# Design review: a nanobody against OLC1v1004975C1

Target, OLC1v1004975C1 from Oldenlandia corymbosa var. corymbosa: MDRLHNSSSKPPSESARQKRPIVYDTTDAINYMREVRDTYLDQREKYDEFIVLMRAYKDKRVDDLGVIAGLKKLFVGNRNLLLGFNKFLPQGYEITVDDEEEGNPNEKIRESELALGFVEKIKKRFESNNHVCNSFLHHLDAYKHGRMSFDEVYREVASLFKDHPDLLSEFTNIF

Starting nanobody: EVQLVESGGGLVQAGGSLRLSCVASGITLSNRNMAWYRQPPGNERDWVATILPTTTIYADSVKGRFTVSRDNAKNTLYLQMNSLEPEDTATYYCWDFNTKIWGQGTLVTVSS

Predicted structure:
């Protein structure tokens, strides 16, 4: 996606009259734009605001921190869309989801304790095969930092626990 | 008592389609976390898909070919299988994450 990652002062194409020239798109960027459109089919003004924000970012009227703040406001309550944008940000920038957007601070602390308890269970259950625990922690870290979507990490965890449906159930309930 | 009953399995040619059903009793399927698993002959059970209230997640091997849906009025979970391959041959099971109950399974055989 060159228009989301392009910091050049020369745009690769003049698309001032068109919202989205398909010629410059990558598969990831196209899929993300479609996901946003589909999510807000019944709230078209939110999609229009997203397009305005993307144009402002491309035209450098909004910097990296500004686009992150704008997306957080626009996509309130949609963790997948917020975190999904991280793959388009330059190194050193990351969208994180606030505790208040996910619940109160005490509930967030309790959820972290449940997650840590589950990790310790995995370490003990697979003590003789560190690969399972290491793979799980790798996927969890990627999810926490927005490098993987929930769907992507779920598929990896489901494969990892294929012989342990009870562990997948616990993961599903915690995360 | 909680019971899951799979049906719709059978013999199908490669490239064909088949729709599996999982009828639940003793629980209401609406908004429950449910999954489809499969066990190929002589092999370990594999995860196929999980349906959550907000999304459905598929194993890479079936993504784009299989679709999970539920009919709350009939208390039934479906697995629509398209573009079937011989590697899809297995006994298919539905799974309820809360009660941890399996169905009895339904055999799907895909001939080349």

The site is mostly helical, centred on target residues F150 to N173. In the starting complex, the binder's CDR2 and framework W47 cover target F150, D151, Y154, R155 and A158, while CDR3 and framework W102 meet the stretch from target P165 to T172. Numbering runs sequentially along each chain, not by an antibody scheme.

All structures and outcomes here come from computation, not experiment. Each round is compared with the baseline, the best design up to that point.

## CDR3 and its CDR2 partners

Round 1 makes the substitution F97->P in CDR3, and predicted affinity is lower. Binder F97 rests against target L168, S169 and T172, with a backbone hydrogen bond to S169. The variant cannot be placed reliably, so its contacts are unknown. Proline lacks a backbone NH and constrains the loop, either of which could disturb this arrangement.

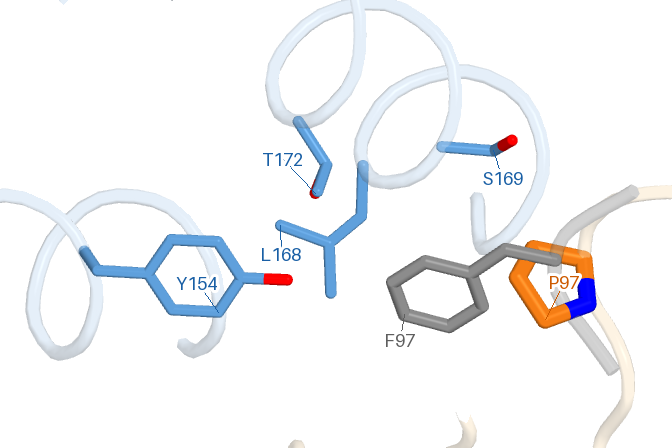
F97->P laid onto the earlier pose, with the old side chain gray, the new one orange and target Y154, L168, S169 and T172 blue. In every panel, a dashed line is a polar contact in that particular model; the text counts only contacts that most of the models share.

Round 2 combines Y58->K and A59->Y in CDR2 with F97->K, and ranks far lower, with no dependable pose. In the baseline, binder Y58 and A59 only graze target R155. Lysine at 97 would bring a charge to a partly nonpolar patch, but the loss cannot be assigned to one substitution.

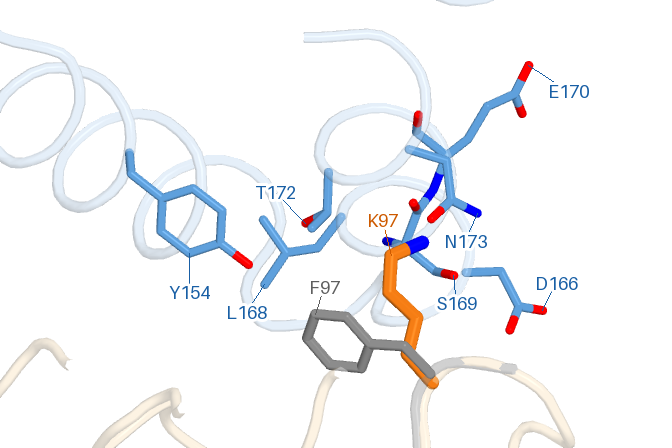
F97->K laid onto the earlier pose, near target Y154, L168, S169 and T172.

Round 3 brings together P53->G and T55->D in CDR2 and K100->E in CDR3, which is predicted to weaken binding greatly. Binder P53 has no stable contact, T55 brushes target D151, and K100 lies against target D166. Both new carboxylates could face aspartates, and glycine may loosen the loop. Without a trustworthy pose, these remain possibilities.

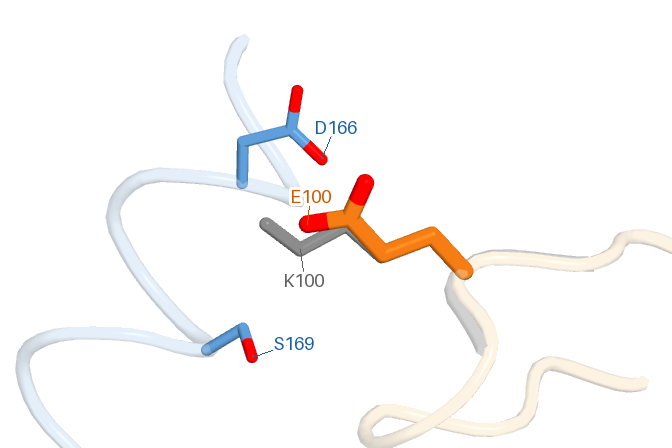
K100->E laid onto the earlier pose, beside target D166 and S169.

## CDR2 and the helix around target Y154

Round 4 tests I57->T alone, and it comes out far behind in the prediction. Binder I57 sits against target F150, D151 and Y154. Threonine is also branched, but it is shorter and puts a hydroxyl beside aromatic rings. The pose becomes uncertain, suggesting that this contact needs a nonpolar side chain.

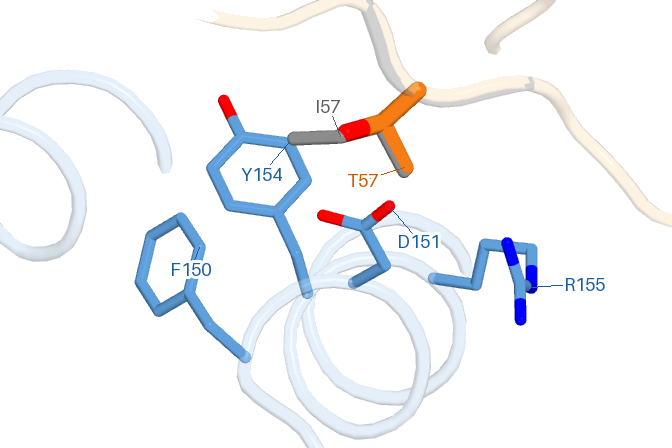
I57->T laid onto the earlier pose, with target F150, D151, Y154 and R155.

Round 5 combines T50->I, L52->I and I57->V, and predicted affinity is much lower, again without a reliable placement. Binder T50 both touches and hydrogen-bonds to target Y154, and isoleucine has no hydroxyl to offer it. Binder L52 only skims target F150 and T172, and valine trims the contact residue at 57. This round cannot separate their effects.

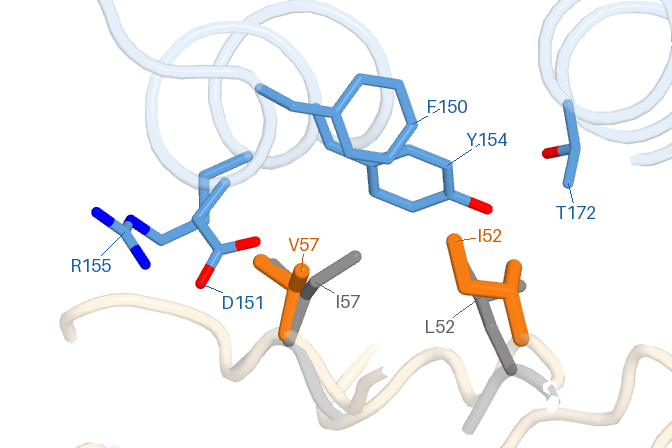
I57->V and L52->I laid onto the earlier pose, with target F150, D151, Y154, R155 and T172.

Round 6 makes T50->P by itself and ranks far lower. No convincing pose emerges. Proline removes the hydroxyl available to target Y154 and may also distort the binder's strand, so both chemistry and backbone shape could be responsible.

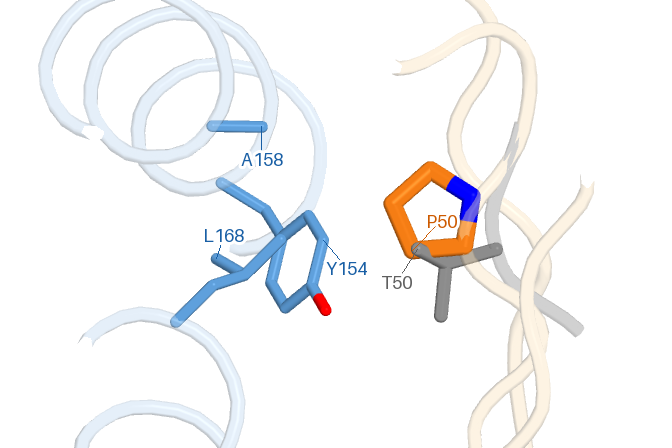
T50->P laid onto the earlier pose, near target Y154, A158 and L168.

In round 7, A59->W leaves predicted affinity about the same. Binder A59 hardly reaches target R155, whereas tryptophan lies against target S159, and binder W47 gains contact with target L168. There is room for bulk here, but the added contact brings no clear benefit. The starting design remains the baseline.

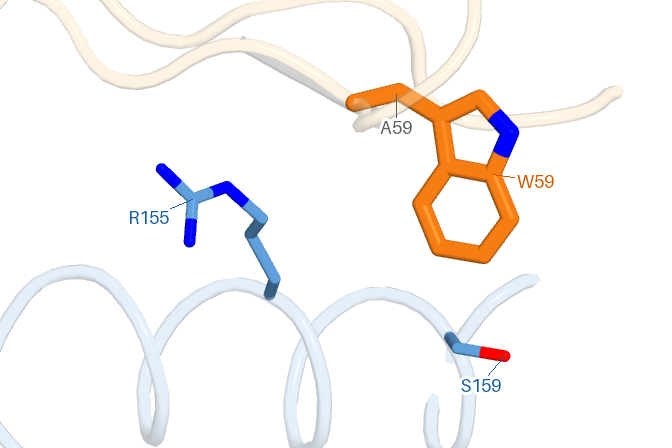
A59->W with the old binder laid onto the new pose, beside target R155 and S159.

Round 8 introduces T55->R, which is predicted to strengthen binding. Where threonine only brushes target D151, the longer, positively charged arginine forms a salt bridge with it. The pose shifts, and binder W47 picks up target L168. Since that contact also appears in round 7 without a gain, the salt bridge is the likelier cause. This design becomes the baseline.

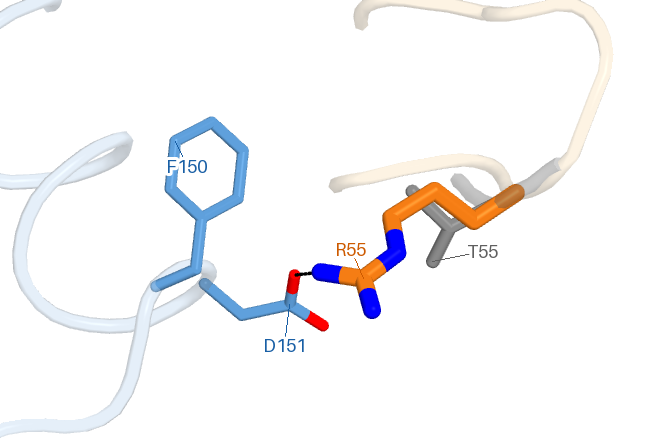
T55->R beside target F150 and D151.

## CDR3 and the target's D166 to N173 stretch

Round 9 makes K100->Y and ranks about level. Lysine touches target D166, while tyrosine spreads across target L53, V62, D166 and S169. As the pose shifts, binder V2 meets target V52, binder E44 meets target D163, and binder R32 forms a salt bridge with target E49. However, binder N33 loses its hydrogen bond to target N173, and the backbone of binder Y58 loses one to target R155. Gains and losses may cancel, and K100 stays.

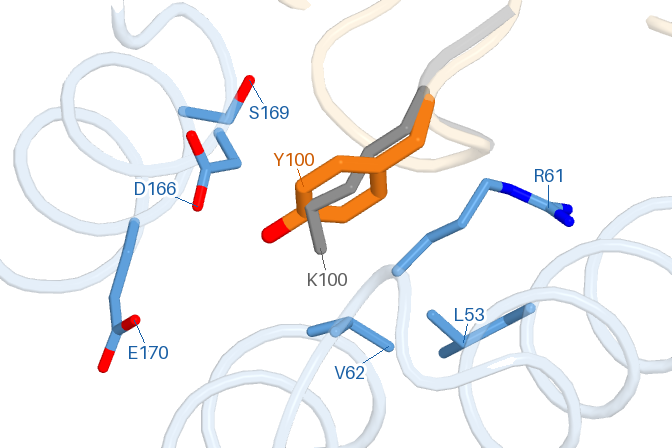
K100->Y with the old binder laid onto the new pose, among target L53, R61, V62, D166, S169 and E170.

Round 10 combines L52->W, R55->K and F97->W, and comes out far behind in the prediction, with its placement unresolved. In the baseline, binder L52 grazes target T172, R55 pairs with target D151, and F97 lies against target S169 and T172. The tryptophans may crowd the surface near T172, and lysine keeps the charge with less reach than arginine. None of them is tested separately.

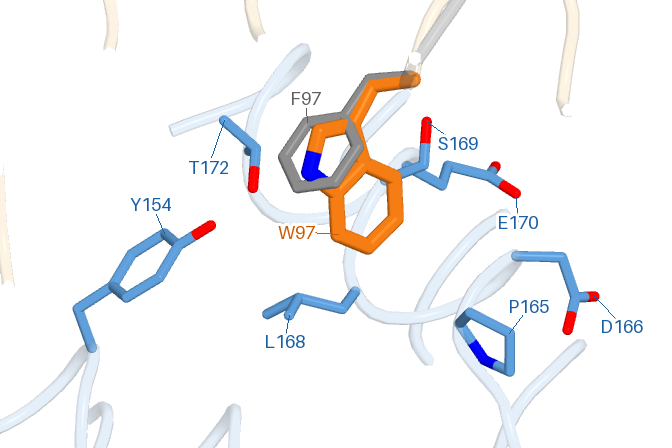
F97->W laid onto the earlier pose, near target Y154, L168, S169 and T172.

## CDR2 opposite target Y154 and R155

Round 11 tries T50->Q, and predicted affinity is far lower, with no well-defined pose. Glutamine can form hydrogen bonds, but it is longer than the threonine that touches and bonds to target Y154. Together with the proline result, this suggests that the position depends on threonine's compact shape and hydroxyl placement, and that polarity alone is insufficient.

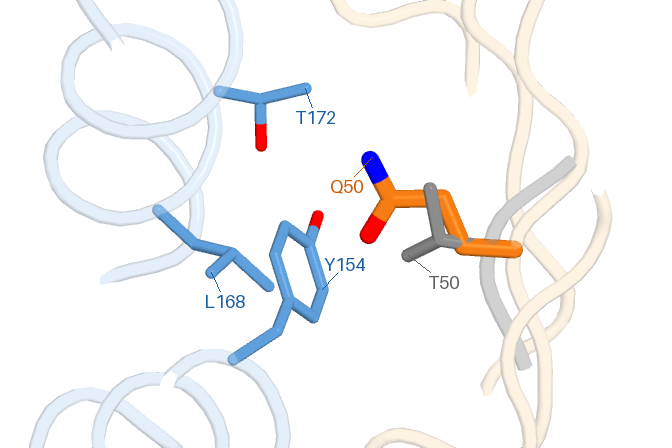
T50->Q laid onto the earlier pose, with target Y154, L168 and T172.

Round 12, Y58->D, makes little difference to the ranking. Both residues hydrogen-bond to target R155 through the backbone, which probably explains why exchanging a ring for a carboxylate matters so little. The baseline keeps Y58.

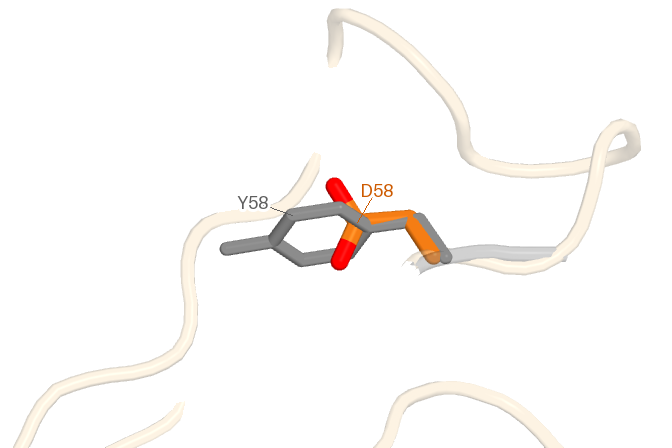
Y58->D with the old binder laid onto the new pose and no target residue close enough to be drawn.

## The hydrophobic contacts of both loops

Round 13 makes F97->M, and predicted affinity is higher. Methionine keeps the backbone hydrogen bond to target S169 and the contacts with S169 and T172. It also reaches target L168, which F97 no longer touches in the baseline, and binder W95 gains contact with target S169. A flexible nonpolar chain may fit this helical surface better than a rigid ring. M97 joins R55 in the baseline.

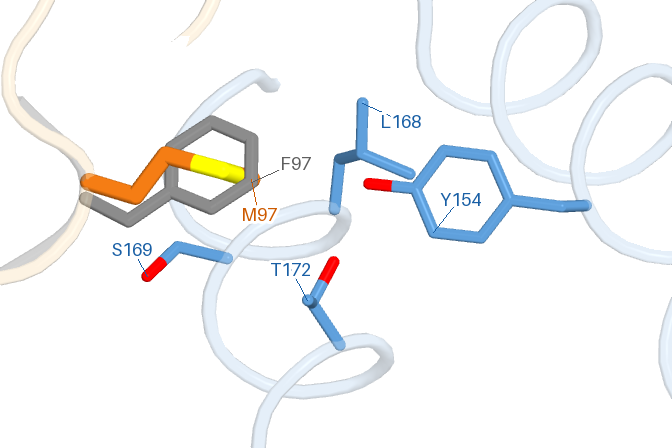
F97->M with the old binder laid onto the new pose, against target Y154, L168, S169 and T172.

Round 14 tests I57->V alone, and predicted binding is essentially unchanged. Valine keeps target D151 and Y154 but gives up F150, which binder L52 takes over as the pose shifts. Valine is close to threonine in size, so the loss in round 4 probably reflects polarity, although the baselines differ. I57 is retained.

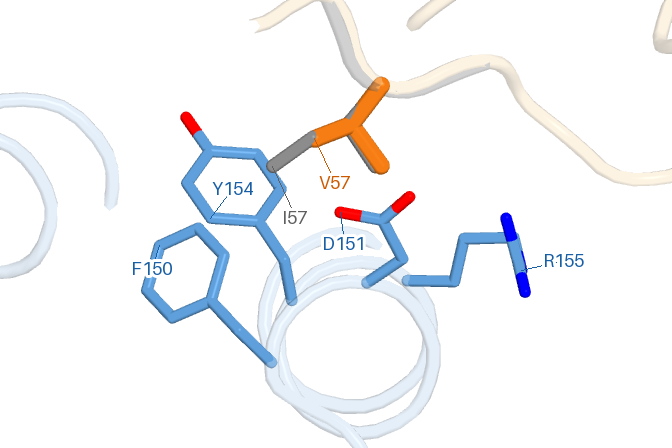
I57->V with the old binder laid onto the new pose, with target F150, D151, Y154 and R155.

Round 15 combines T56->E in CDR2 with M97->L and T99->D in CDR3, and comes out ahead in the prediction. Binder position 56 goes from no stable contact to grazing target D151, and 99 has no lasting contact before or after. Leucine gives up target L168 and T172, but keeps S169 and adds a backbone hydrogen bond to target N173. In the shifted pose, binder W95 loses target S169, while binder K100 reaches it and forms a salt bridge with target E170. The new polar contacts may explain the gain, but no single substitution can be credited. All three are carried forward.

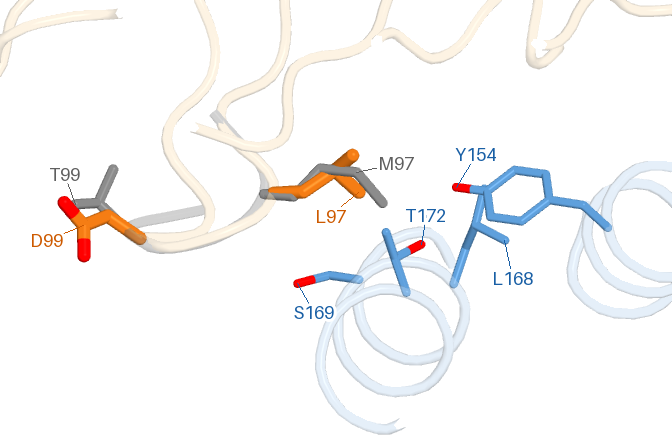
M97->L and T99->D with the old binder laid onto the new pose, near target Y154, L168, S169 and T172.

## The whole interface

The round 15 design is the best overall, carrying T55->R, T56->E, F97->L and T99->D. It ranks far higher than the start, and its interface is predicted with confidence.

Final nanobody: EVQLVESGGGLVQAGGSLRLSCVASGITLSNRNMAWYRQPPGNERDWVATILPTREIYADSVKGRFTVSRDNAKNTLYLQMNSLEPEDTATYYCWDLNDKIWGQGTLVTVSS

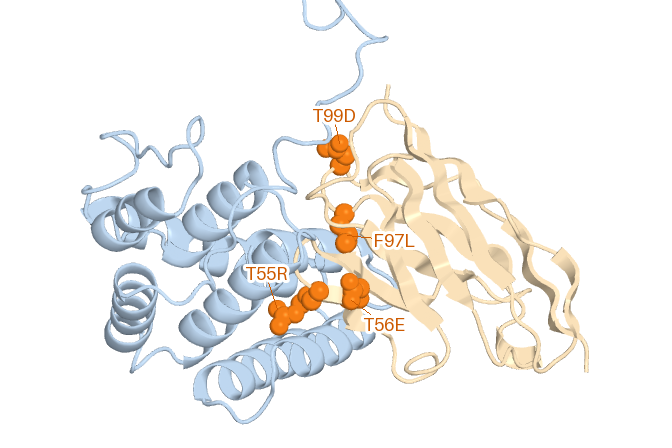
The final complex, with the target pale blue, the binder pale orange and side chains that differ from the start as orange spheres.

The predictions favor a binder that surrounds target Y154 with W47, threonine at 50 and a nonpolar branched residue, isoleucine or valine, at 57. They favor arginine at binder 55, which in the final design pairs with target E49 as well as D151. At binder 97, they favor methionine, or leucine alongside E56 and D99, with the backbone bonded to target S169.

Other final contacts are largely untested but seem worth preserving. Binder Y37, W95 and W102 gather around target P165, and binder N33 and N98 hydrogen-bond to target N173. Binder D46, D60 and K100 pair with target K162, R155 and E170, respectively.

The substitutions to avoid, on these predictions, are proline or glutamine at binder 50, threonine at 57 and proline at 97. Aspartate at 58, tryptophan at 59 and tyrosine at 100 are tolerated without a computed gain.